# Fitting an antibody to a helical face of acylphosphatase

A protein helix can put greasy and polar side chains right next to each other. The site considered here, on Drosophila acylphosphatase, mixes leucines and valines with glutamine, threonine and charged residues. An antibody Fv has to cover the hydrocarbon without stranding polar groups that would otherwise be comfortable in water.

Target sequence: MSEAKAEAKAETKGMVMMSCDFQIKGQIPKEAFELFAAAQAQILGLRGYIMQVSENCFQGQLQGPQLVIETFKQVILSVAEYVAAVKEFVITNLTAIQECSYKTFEVKSTDDCDPQCATTAEPKAQDEPH

Starting Fv: VH: EVKLEESGGGLVQPGGSMKLSCVASGFKFGLHKKNWVRQSPEKGLEWVAEIEYQGSKYVTYYAESVKGRFTISSDKSKRSVYLQMNNLRAEDTGIYFCSLLNVVLNYWGQGTLVTVSS VL: QAVVTQESALTTSPGETVTLTCRSSTGAITRYHAVNWVQEKPDHLFTGLIGGLSIRMPGVPARFSGSLIGDKAALTITGAQTDDEAIYFCALISLSYKVFGGGTKLTVL

Predicted starting complex, target first:
């Protein structure tokens, strides 16, 4: 009885809304990668953004269920082996949230300002690691 | 092309120990979760263990049936995944597969037979 | 722990479309779930077909497709071939564990 509830709760835990930062590194020669990644995130119902910060580096935020965030990561790692040479996909600051601060998933330029988070997360301070 | 090649299976007595190995190629070893899955006539396919590199450390997960007896580990420099099996029981008998099994990936090795019998 | 249920056996003929299903005891399978499909042929030759509900593994023929049908995950073989005769397993993929179904024996006559 209690084990069945614990297992059901564990599966529901994968549906808890999460927020995280991510960084993708590799020799990814095309700006079209951002459009592809954004389309995949939108299909998965994830919110946030992706931004190319250098020729070999992309950064952004993901908001959604943790299992879906993991699915996005694995899609990028799987497809990128055909189209782009992704070397690294790092997720940091994975945190449970009450509600999403982004309404969609979007592609940003380095000059764009992030939308303000509504309540639970601050927009990332402008810091452009390599 | 993803390749997963298991070895180290064989005959072992109950209470004994055995170490399985899997050499992997065709993917970036540090980026993907690695798993052991076993097949037996009684229980069909059963996930056994998973190892993942998260940031600066390895994270491991085990099926309840093997917790405390089995240890999954990896060696990135050898592109290898290991399963140390201790205090083996007859119900551990089966074919053990190394697998890239996650929310997207679904790759399997050829399997190595483990027989636990008196 | 979830129990994953599949049809025990299905029979089809060459050229026909057949659909195998995968159900979870813990509730509906949704677009937020991950279900993988694997084919077993003699002698214990396992080939991953589908990952993440609908993503076809490289080299897998286009006649294999994964989808959601109602509250179940589904594997559809469009235009079955005699060498598709095999056992097909689905697996519900969670963050910390994986659960396999009992497998469906597909006979192609």
């Amino acid at each position: 009885m209690s084990e069945a509830k614990a297992e059901a709760k564990a599966e529901t835990k994968g549906m808890v809304m999460m927020s995280c930062d991510f960084q993708i590194k590799g020799q990814i020669p095309k700006e079209a990668f951002e459009l592809f990644a954004a389309a995949q995130a939108q299909i998965l119902g994830l919110r946030g953004y992706i931004m190319q910060v250098s020729e070999n580096c992309f950064q952004g935020q993901l908001q959604g269920p943790q299992l879906v965030i993991e699915t996005f990561k694995q899609v990028i790692l799987s497809v990128a082996e055909y189209v782009a040479a992704v070397k690294e996909f790092v997720i940091t600051n994975l945190t449970a949230i009450q509600e999403c601060s982004y309404k969609t998933f979007e592609v940003k330029s380095t000059d764009d300002c992030d939308p303000q988070c509504a309540t639970t997360a601050e927009p990332k301070a402008q810091d452009e690691p390599h | 092309e993803v390749k997963l090649e298991e070895s180290g299976g064989g005959l072992v007595q109950p209470g004994g120990s055995m170490k399985l190995s899997c050499v992997a190629s065709g993917f970036k070893f540090g980026l993907h979760k690695k798993n052991w899955v076993r097949q037996s006539p009684e229980k069909g396919l059963e996930w056994v263990a998973e190892i993942e590199y998260q940031g600066s450390k390895y994270v491991t997960y085990y099926a309840e049936s093997v917790k405390g007896r089995f240890t999954i580990s990896s060696d990135k420099s050898k592109r290898s995944v290991y399963l140390q099996m201790n205090n083996l029981r007859a119900e551990d008998t089966g074919i053990y597969f190394c697998s890239l099994l996650n929310v997207v990936l679904n790759y399997w090795g050829q399997g190595t037979l483990v027989t636990v019998s008196s | 722990q979830a129990v994953v249920t599949q049809e025990s056996a299905l029979t089809t003929s060459p050229g026909e479309t057949v659909t195998l299903t995968c159900r979870s005891s813990t509730g509906a399978i949704t677009r937020y779930h991950a279900v993988n499909w694997v084919q077993e042929k003699p002698d214990h030759l396992f080939t991953g077909l589908i990952g993440g509900l609908s993503i076809r593994m490289p080299g897998v023929p286009a006649r294999f497709s994964g989808s959601l049908i109602g509250d179940k995950a589904a594997l559809t073989i469009t235009g079955a071939q005699t060498d598709d005769e095999a056992i097909y397993f689905c697996a519900l993929i969670s963050l910390s564990y994986k659960v396999f179904g009992g497998g469906t024996k597909l006979t192609v006559l």

All structures and binding effects here are computed rather than measured. Numbering runs sequentially along each chain. Antibody residues are labelled heavy or light, and unlabelled residues belong to the target. Each candidate is compared with its parent, the best design so far.

## 1. Heavy L105R, light Y32F and light Y97F

Heavy L105 grazes Q74 and S78, light Y32 rests on M15 and V68, and light Y97 has no steady partner. By our best estimate, do these changes strengthen, weaken or preserve binding?

Prediction: They preserve it. Heavy R105 hydrogen-bonds to S78 and forms a salt bridge with E81, light F32 adds P65 to its contacts, and light F97 meets E7. The extra contacts bring no clear gain, so the parent stays.

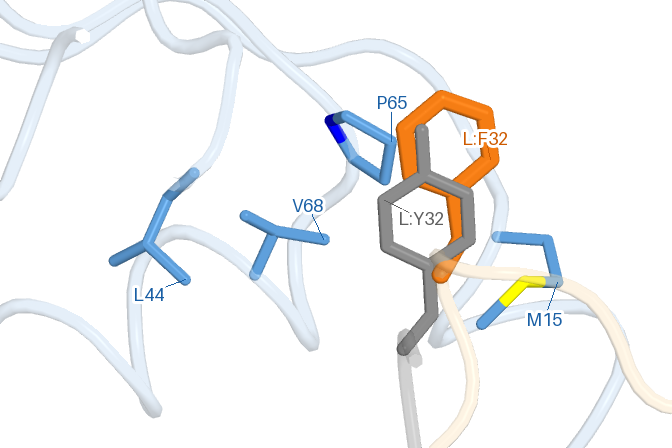
Light Y32F near M15, L44, P65 and V68, with the old side chain gray, the new one orange and target residues blue. In every panel, a dashed line is a polar contact in that particular model; a bond that most other predictions lack is treated as absent in the text.

## 2. Heavy L105F, light L95V and light Y97R

Light L95 lies against Q66, L67 and E70, while heavy L105 and light Y97 touch little. Would this trio bind any differently from the parent?

Prediction: Yes, far more weakly. The model finds no reliable pose. Shortening a well-packed leucine may contribute, but the changes cannot be separated.

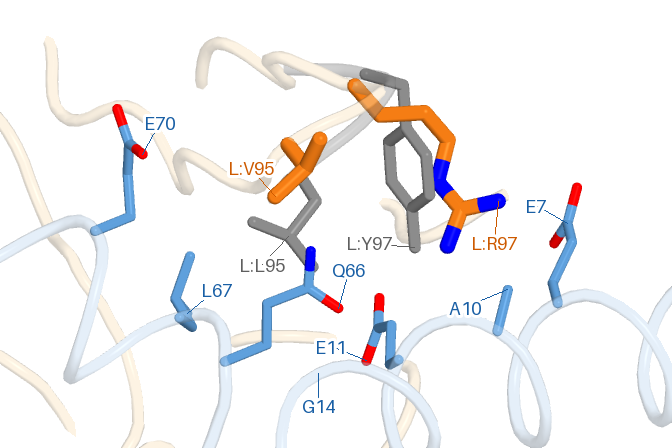
Light L95V and light Y97R overlaid on the parent's pose, near E7, A10, Q66, L67 and E70.

## 3. Heavy V104Y, light T26R and light I93M

Heavy V104 sits against Q74 and V75, light T26 has no lasting contact, and light I93 brushes L67. Will these changes let the antibody engage more strongly?

Prediction: No, much less strongly. The complex has no dependable arrangement. All three side chains grow longer, so crowding is plausible, though no single change can be blamed.

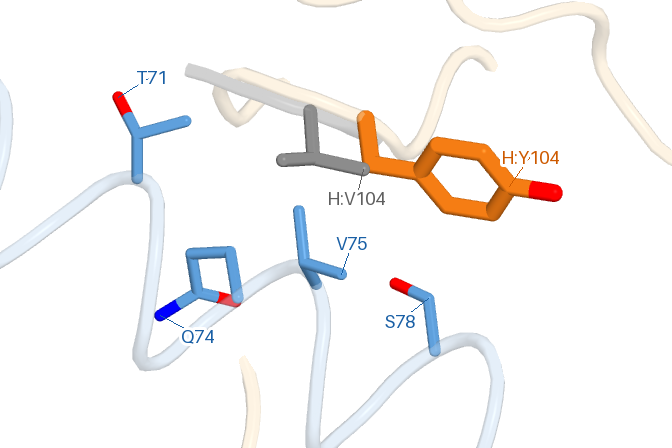
Heavy V104Y overlaid on the parent's pose, near T71, Q74, V75 and S78.

## 4. Heavy V104F

Now only the valine against Q74 and V75 changes. For binding, is phenylalanine an upgrade or a downgrade?

Prediction: A large downgrade, again without a trustworthy pose. Both candidates with a ring here fare badly, suggesting that this spot in CDR-H3 has room only for a compact side chain.

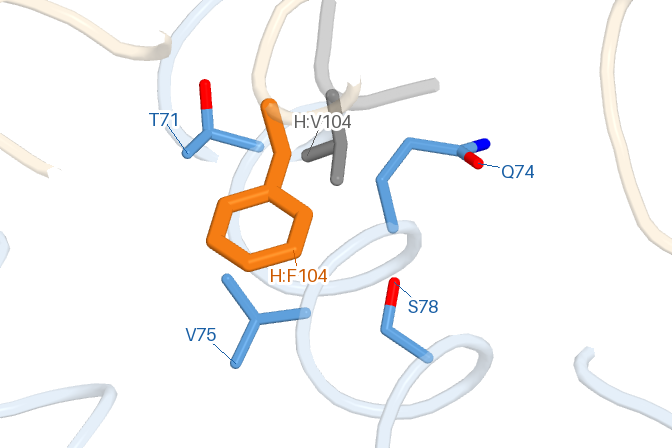
Heavy V104F near T71, Q74, V75 and S78.

## 5. Heavy S56G

This CDR-H2 serine makes no steady contact with the target. How does glycine alter recognition?

Prediction: Recognition improves, and this becomes the parent. The glycine has no stable partner either, but nearby heavy Q54 gains a hydrogen bond to K73. Glycine's backbone freedom may let the loop settle more favorably.

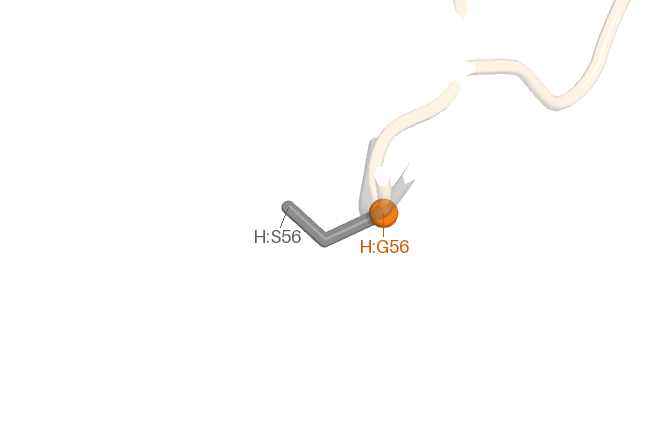
Heavy S56G in superimposed structures, with no target residue close enough to draw.

## 6. Light Y32M

In the current parent, this tyrosine covers M15, P65 and V68. Does methionine disrupt the association?

Prediction: Yes, it does. Of those partners only V68 remains, and heavy K28 loses its hold on A84. A broad ring probably spans this nonpolar patch better than a flexible chain.

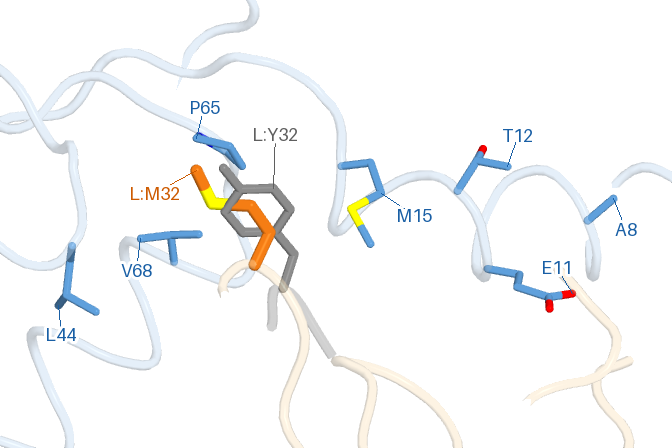
Light Y32M near M15, L44, P65 and V68.

## 7. Light H33I

This histidine lightly touches M15 and L67. Would we estimate that isoleucine strengthens, weakens or preserves binding?

Prediction: It weakens it. Isoleucine only brushes L67, and heavy K28 again lets go of A84. Such faint local contacts explain little, though the histidine may help shape CDR-L1.

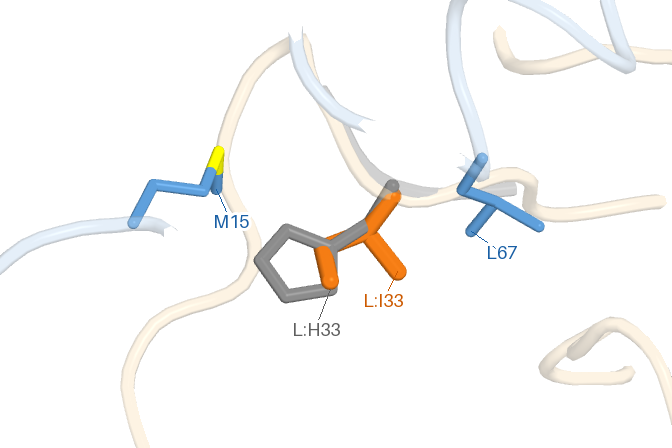
Light H33I beside M15 and L67.

## 8. Heavy N102S

This asparagine leans on Q74 and hydrogen-bonds to it. Would serine make any difference to binding?

Prediction: Essentially none, so the parent stays. Serine keeps the packing but loses the hydrogen bond, which may be worth little when water offers an alternative.

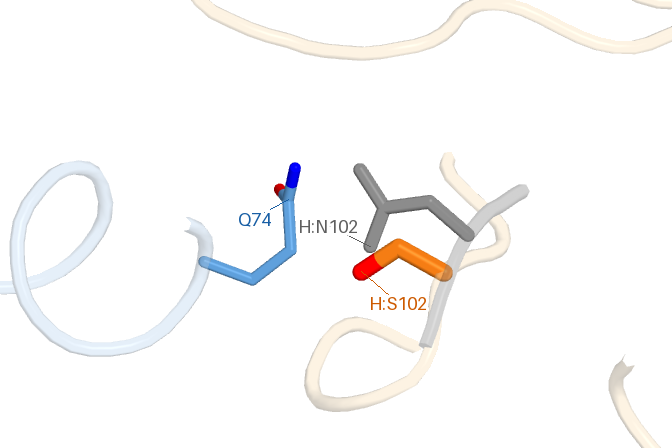
Heavy N102S beside Q74.

## 9. Heavy F27L

This CDR-H1 phenylalanine has no regular target partner. Will leucine let the antibody engage more strongly?

Prediction: No, about as strongly. Leucine grazes E81, while heavy V104 slips off V75. The ring seems dispensable, but the change is not kept.

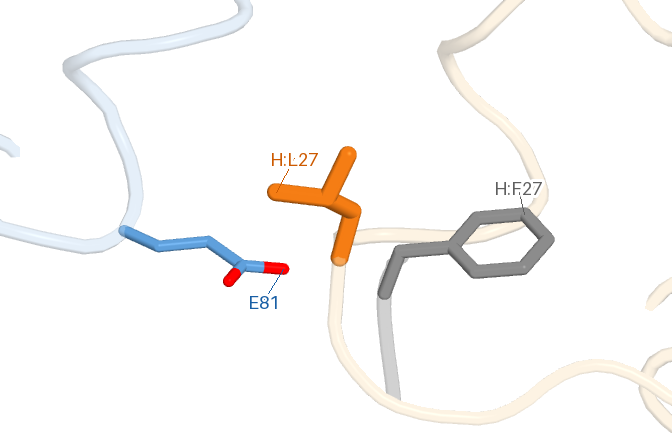
Heavy F27L near E81.

## 10. Heavy K28N

This lysine packs against A84 and hydrogen-bonds to the backbone of A84 and V86. Is asparagine an upgrade or a downgrade for binding?

Prediction: A downgrade. Asparagine makes no steady contact, the pose shifts, and heavy E52 loses a salt bridge with K73. Lysine's reach is probably needed to get to those backbone carbonyls.

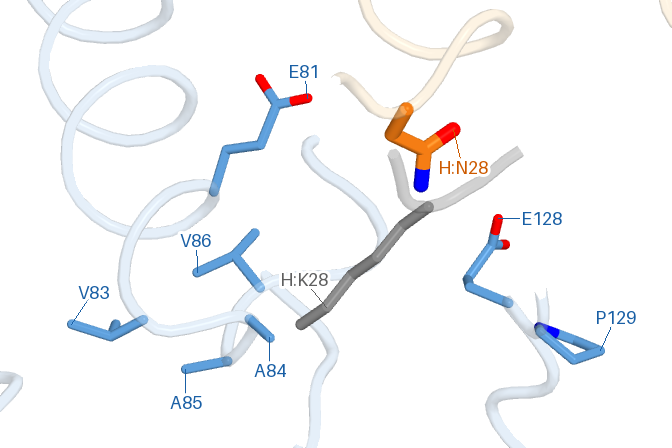
Heavy K28N near E81, V83, A84 and V86.

## 11. Light A34Y

This alanine only just reaches L67. How does tyrosine alter recognition?

Prediction: Recognition worsens sharply, leaving no credible pose. A light contact need not mean spare room, and the ring probably crowds the target or neighboring loops.

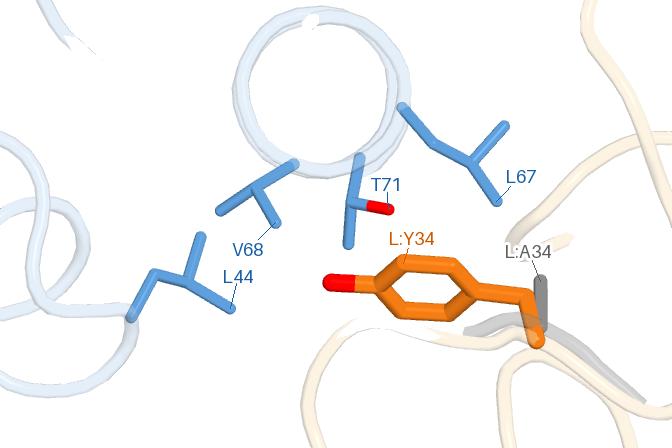
Light A34Y overlaid on the parent's pose, near L44, L67, V68 and T71.

## 12. Heavy V103T

This valine nestles among L67, E70, T71 and Q74. Does threonine disrupt the association?

Prediction: No, association is promoted, and this becomes the parent. Threonine still packs against L67 and T71 and adds a hydrogen bond to T71. Its valine-like shape with a hydroxyl seems suited to this partly polar spot. Elsewhere, light T26 hydrogen-bonds to E11, light L95 reaches G14, and light Y97 meets A10.

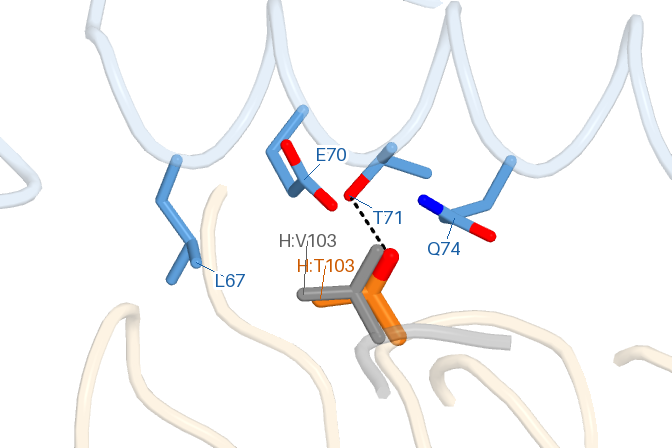
Heavy V103T among L67, E70, T71 and Q74.

## 13. Heavy L31F, light Y32M and light S96R

Heavy L31 rests on L77, light Y32 covers M15, P65 and V68, and light S96 skims A10. Is binding estimated to strengthen, weaken or hold?

Prediction: It weakens greatly. Heavy F31 extends its packing to V86 and K87, but light M32 keeps only P65 and light R96 finds no partner. Light Y32M is unfavorable alone, so it probably explains some of the loss.

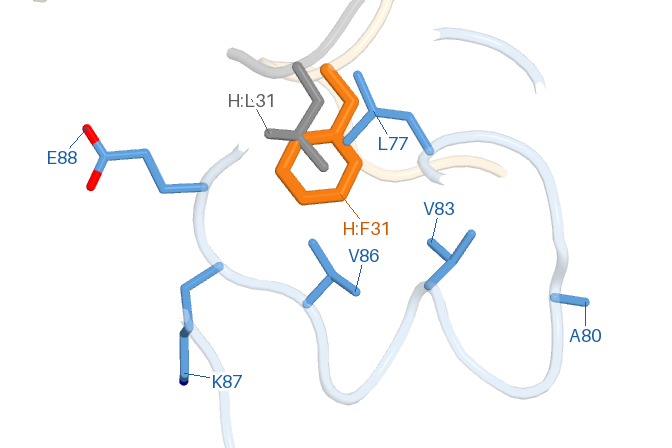
Heavy L31F near L77, V86 and K87.

## 14. Heavy K28H, heavy L31I and heavy T103M

Heavy K28 holds A84, with the like-charged K87 nearby. Heavy L31 touches L77, and heavy T103 packs on L67 and hydrogen-bonds to T71. Would this candidate bind any differently?

Prediction: Yes, far more weakly. Heavy I31 keeps L77 and heavy M103 still packs, but heavy H28 merely brushes V86. The hydrogen bonds to A84 and T71 disappear, as does the salt bridge from heavy E52 to K73. These polar losses may share the blame.

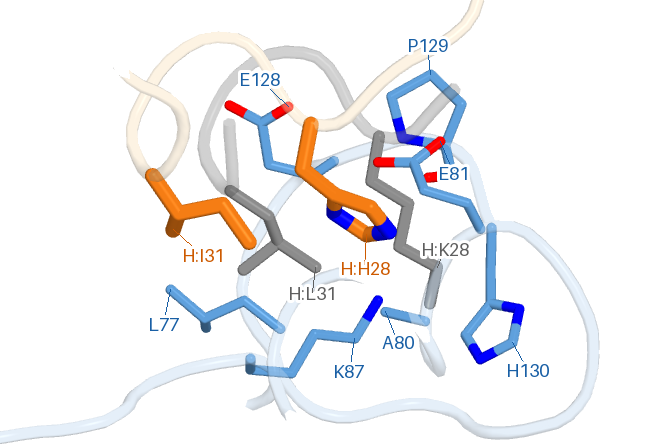
Heavy K28H and heavy L31I near L77, A80, E81 and K87.

## 15. Light K98A

This CDR-L3 lysine has no persistent target contact. Will alanine make the antibody engage more strongly?

Prediction: No, about as strongly, and the parent stays. Alanine also finds no partner. Light T26 loses its hydrogen bond to E11, apparently at little cost.

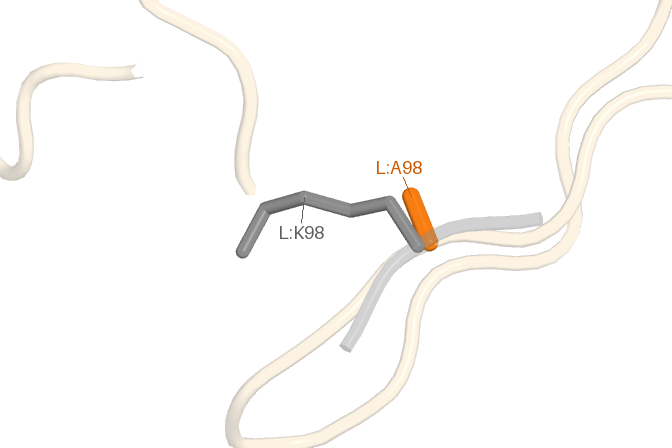
Light K98A, with no target residue close enough to draw.

## 16. Heavy L105T

This leucine just brushes S78. For binding, is threonine an upgrade or a downgrade?

Prediction: Neither; it is a sideways move and is not kept. Threonine brushes S78 too, suggesting a peripheral position with some latitude.

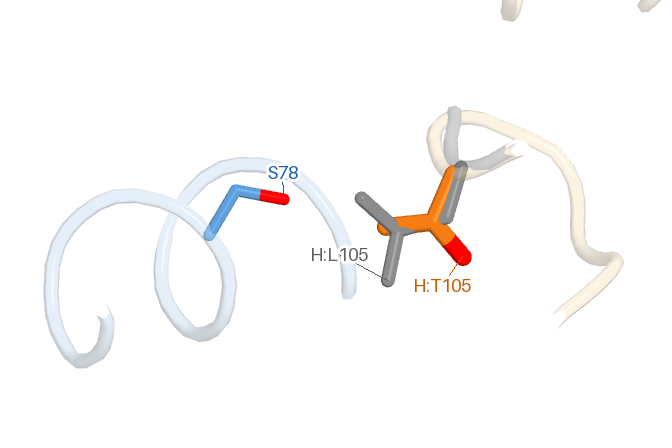
Heavy L105T beside S78.

## 17. Heavy G30L, heavy N102S and light S96E

Heavy G30 has no steady partner, heavy N102 hydrogen-bonds to Q74, and light S96 skims A10. How do these changes alter recognition?

Prediction: Recognition improves, and all three are kept. Light E96 forms a salt bridge with K13, heavy S102 makes the Q74 hydrogen bond this time, and heavy L30 grazes E128. Heavy Q54 gains a hydrogen bond to the I91 backbone and light I55 meets V79, while the links from heavy E52 to K73 and light T26 to E11 are lost. The new charge pair is a plausible contributor, but no candidate tests it alone.

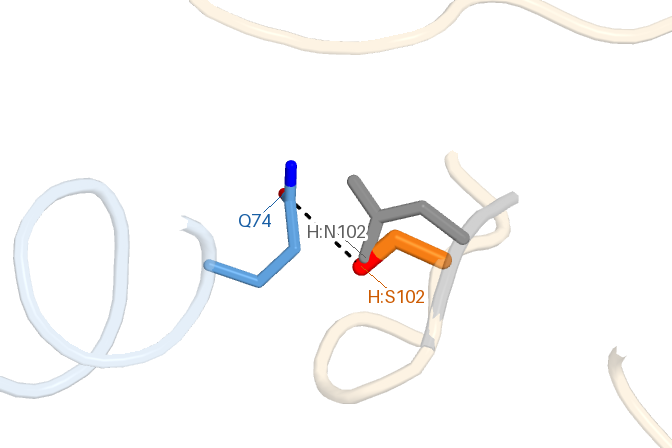
Heavy N102S beside Q74.

## What this target wants

The best design is candidate 17, carrying heavy G30L, S56G, N102S and V103T with light S96E. It is predicted to bind far better than the starting Fv, with a confidently modelled interface.

Final Fv: VH: EVKLEESGGGLVQPGGSMKLSCVASGFKFLLHKKNWVRQSPEKGLEWVAEIEYQGGKYVTYYAESVKGRFTISSDKSKRSVYLQMNNLRAEDTGIYFCSLLSTVLNYWGQGTLVTVSS VL: QAVVTQESALTTSPGETVTLTCRSSTGAITRYHAVNWVQEKPDHLFTGLIGGLSIRMPGVPARFSGSLIGDKAALTITGAQTDDEAIYFCALISLEYKVFGGGTKLTVL

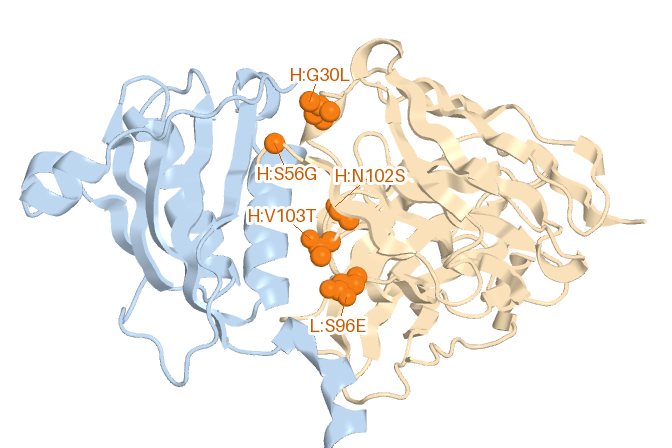
The final complex, with the target pale blue, the antibody pale orange and the changed side chains as orange spheres.

The predictions favor compact CDR-H3 side chains along the helix from L67 to S78: a small polar residue at heavy 102 for Q74, threonine at heavy 103 for T71, and valine at heavy 104 against Q74 and V75. Around them, they favor a ring at light 32 over M15, P65 and V68, histidine at light 33, and a long lysine at heavy 28 reaching the A84 backbone. Glycine is preferred at heavy 56, probably for the loop's sake.

The best model also keeps leucines at heavy 31 and light 95, against L77 and L67 respectively. It pairs heavy K33 with E70 and light E96 with K13, although none of these four positions is tested in isolation.

The changes to avoid, by these predictions, are aromatic bulk at heavy 104 or light 34, loss of the ring at light 32, and a shorter side chain at heavy 28.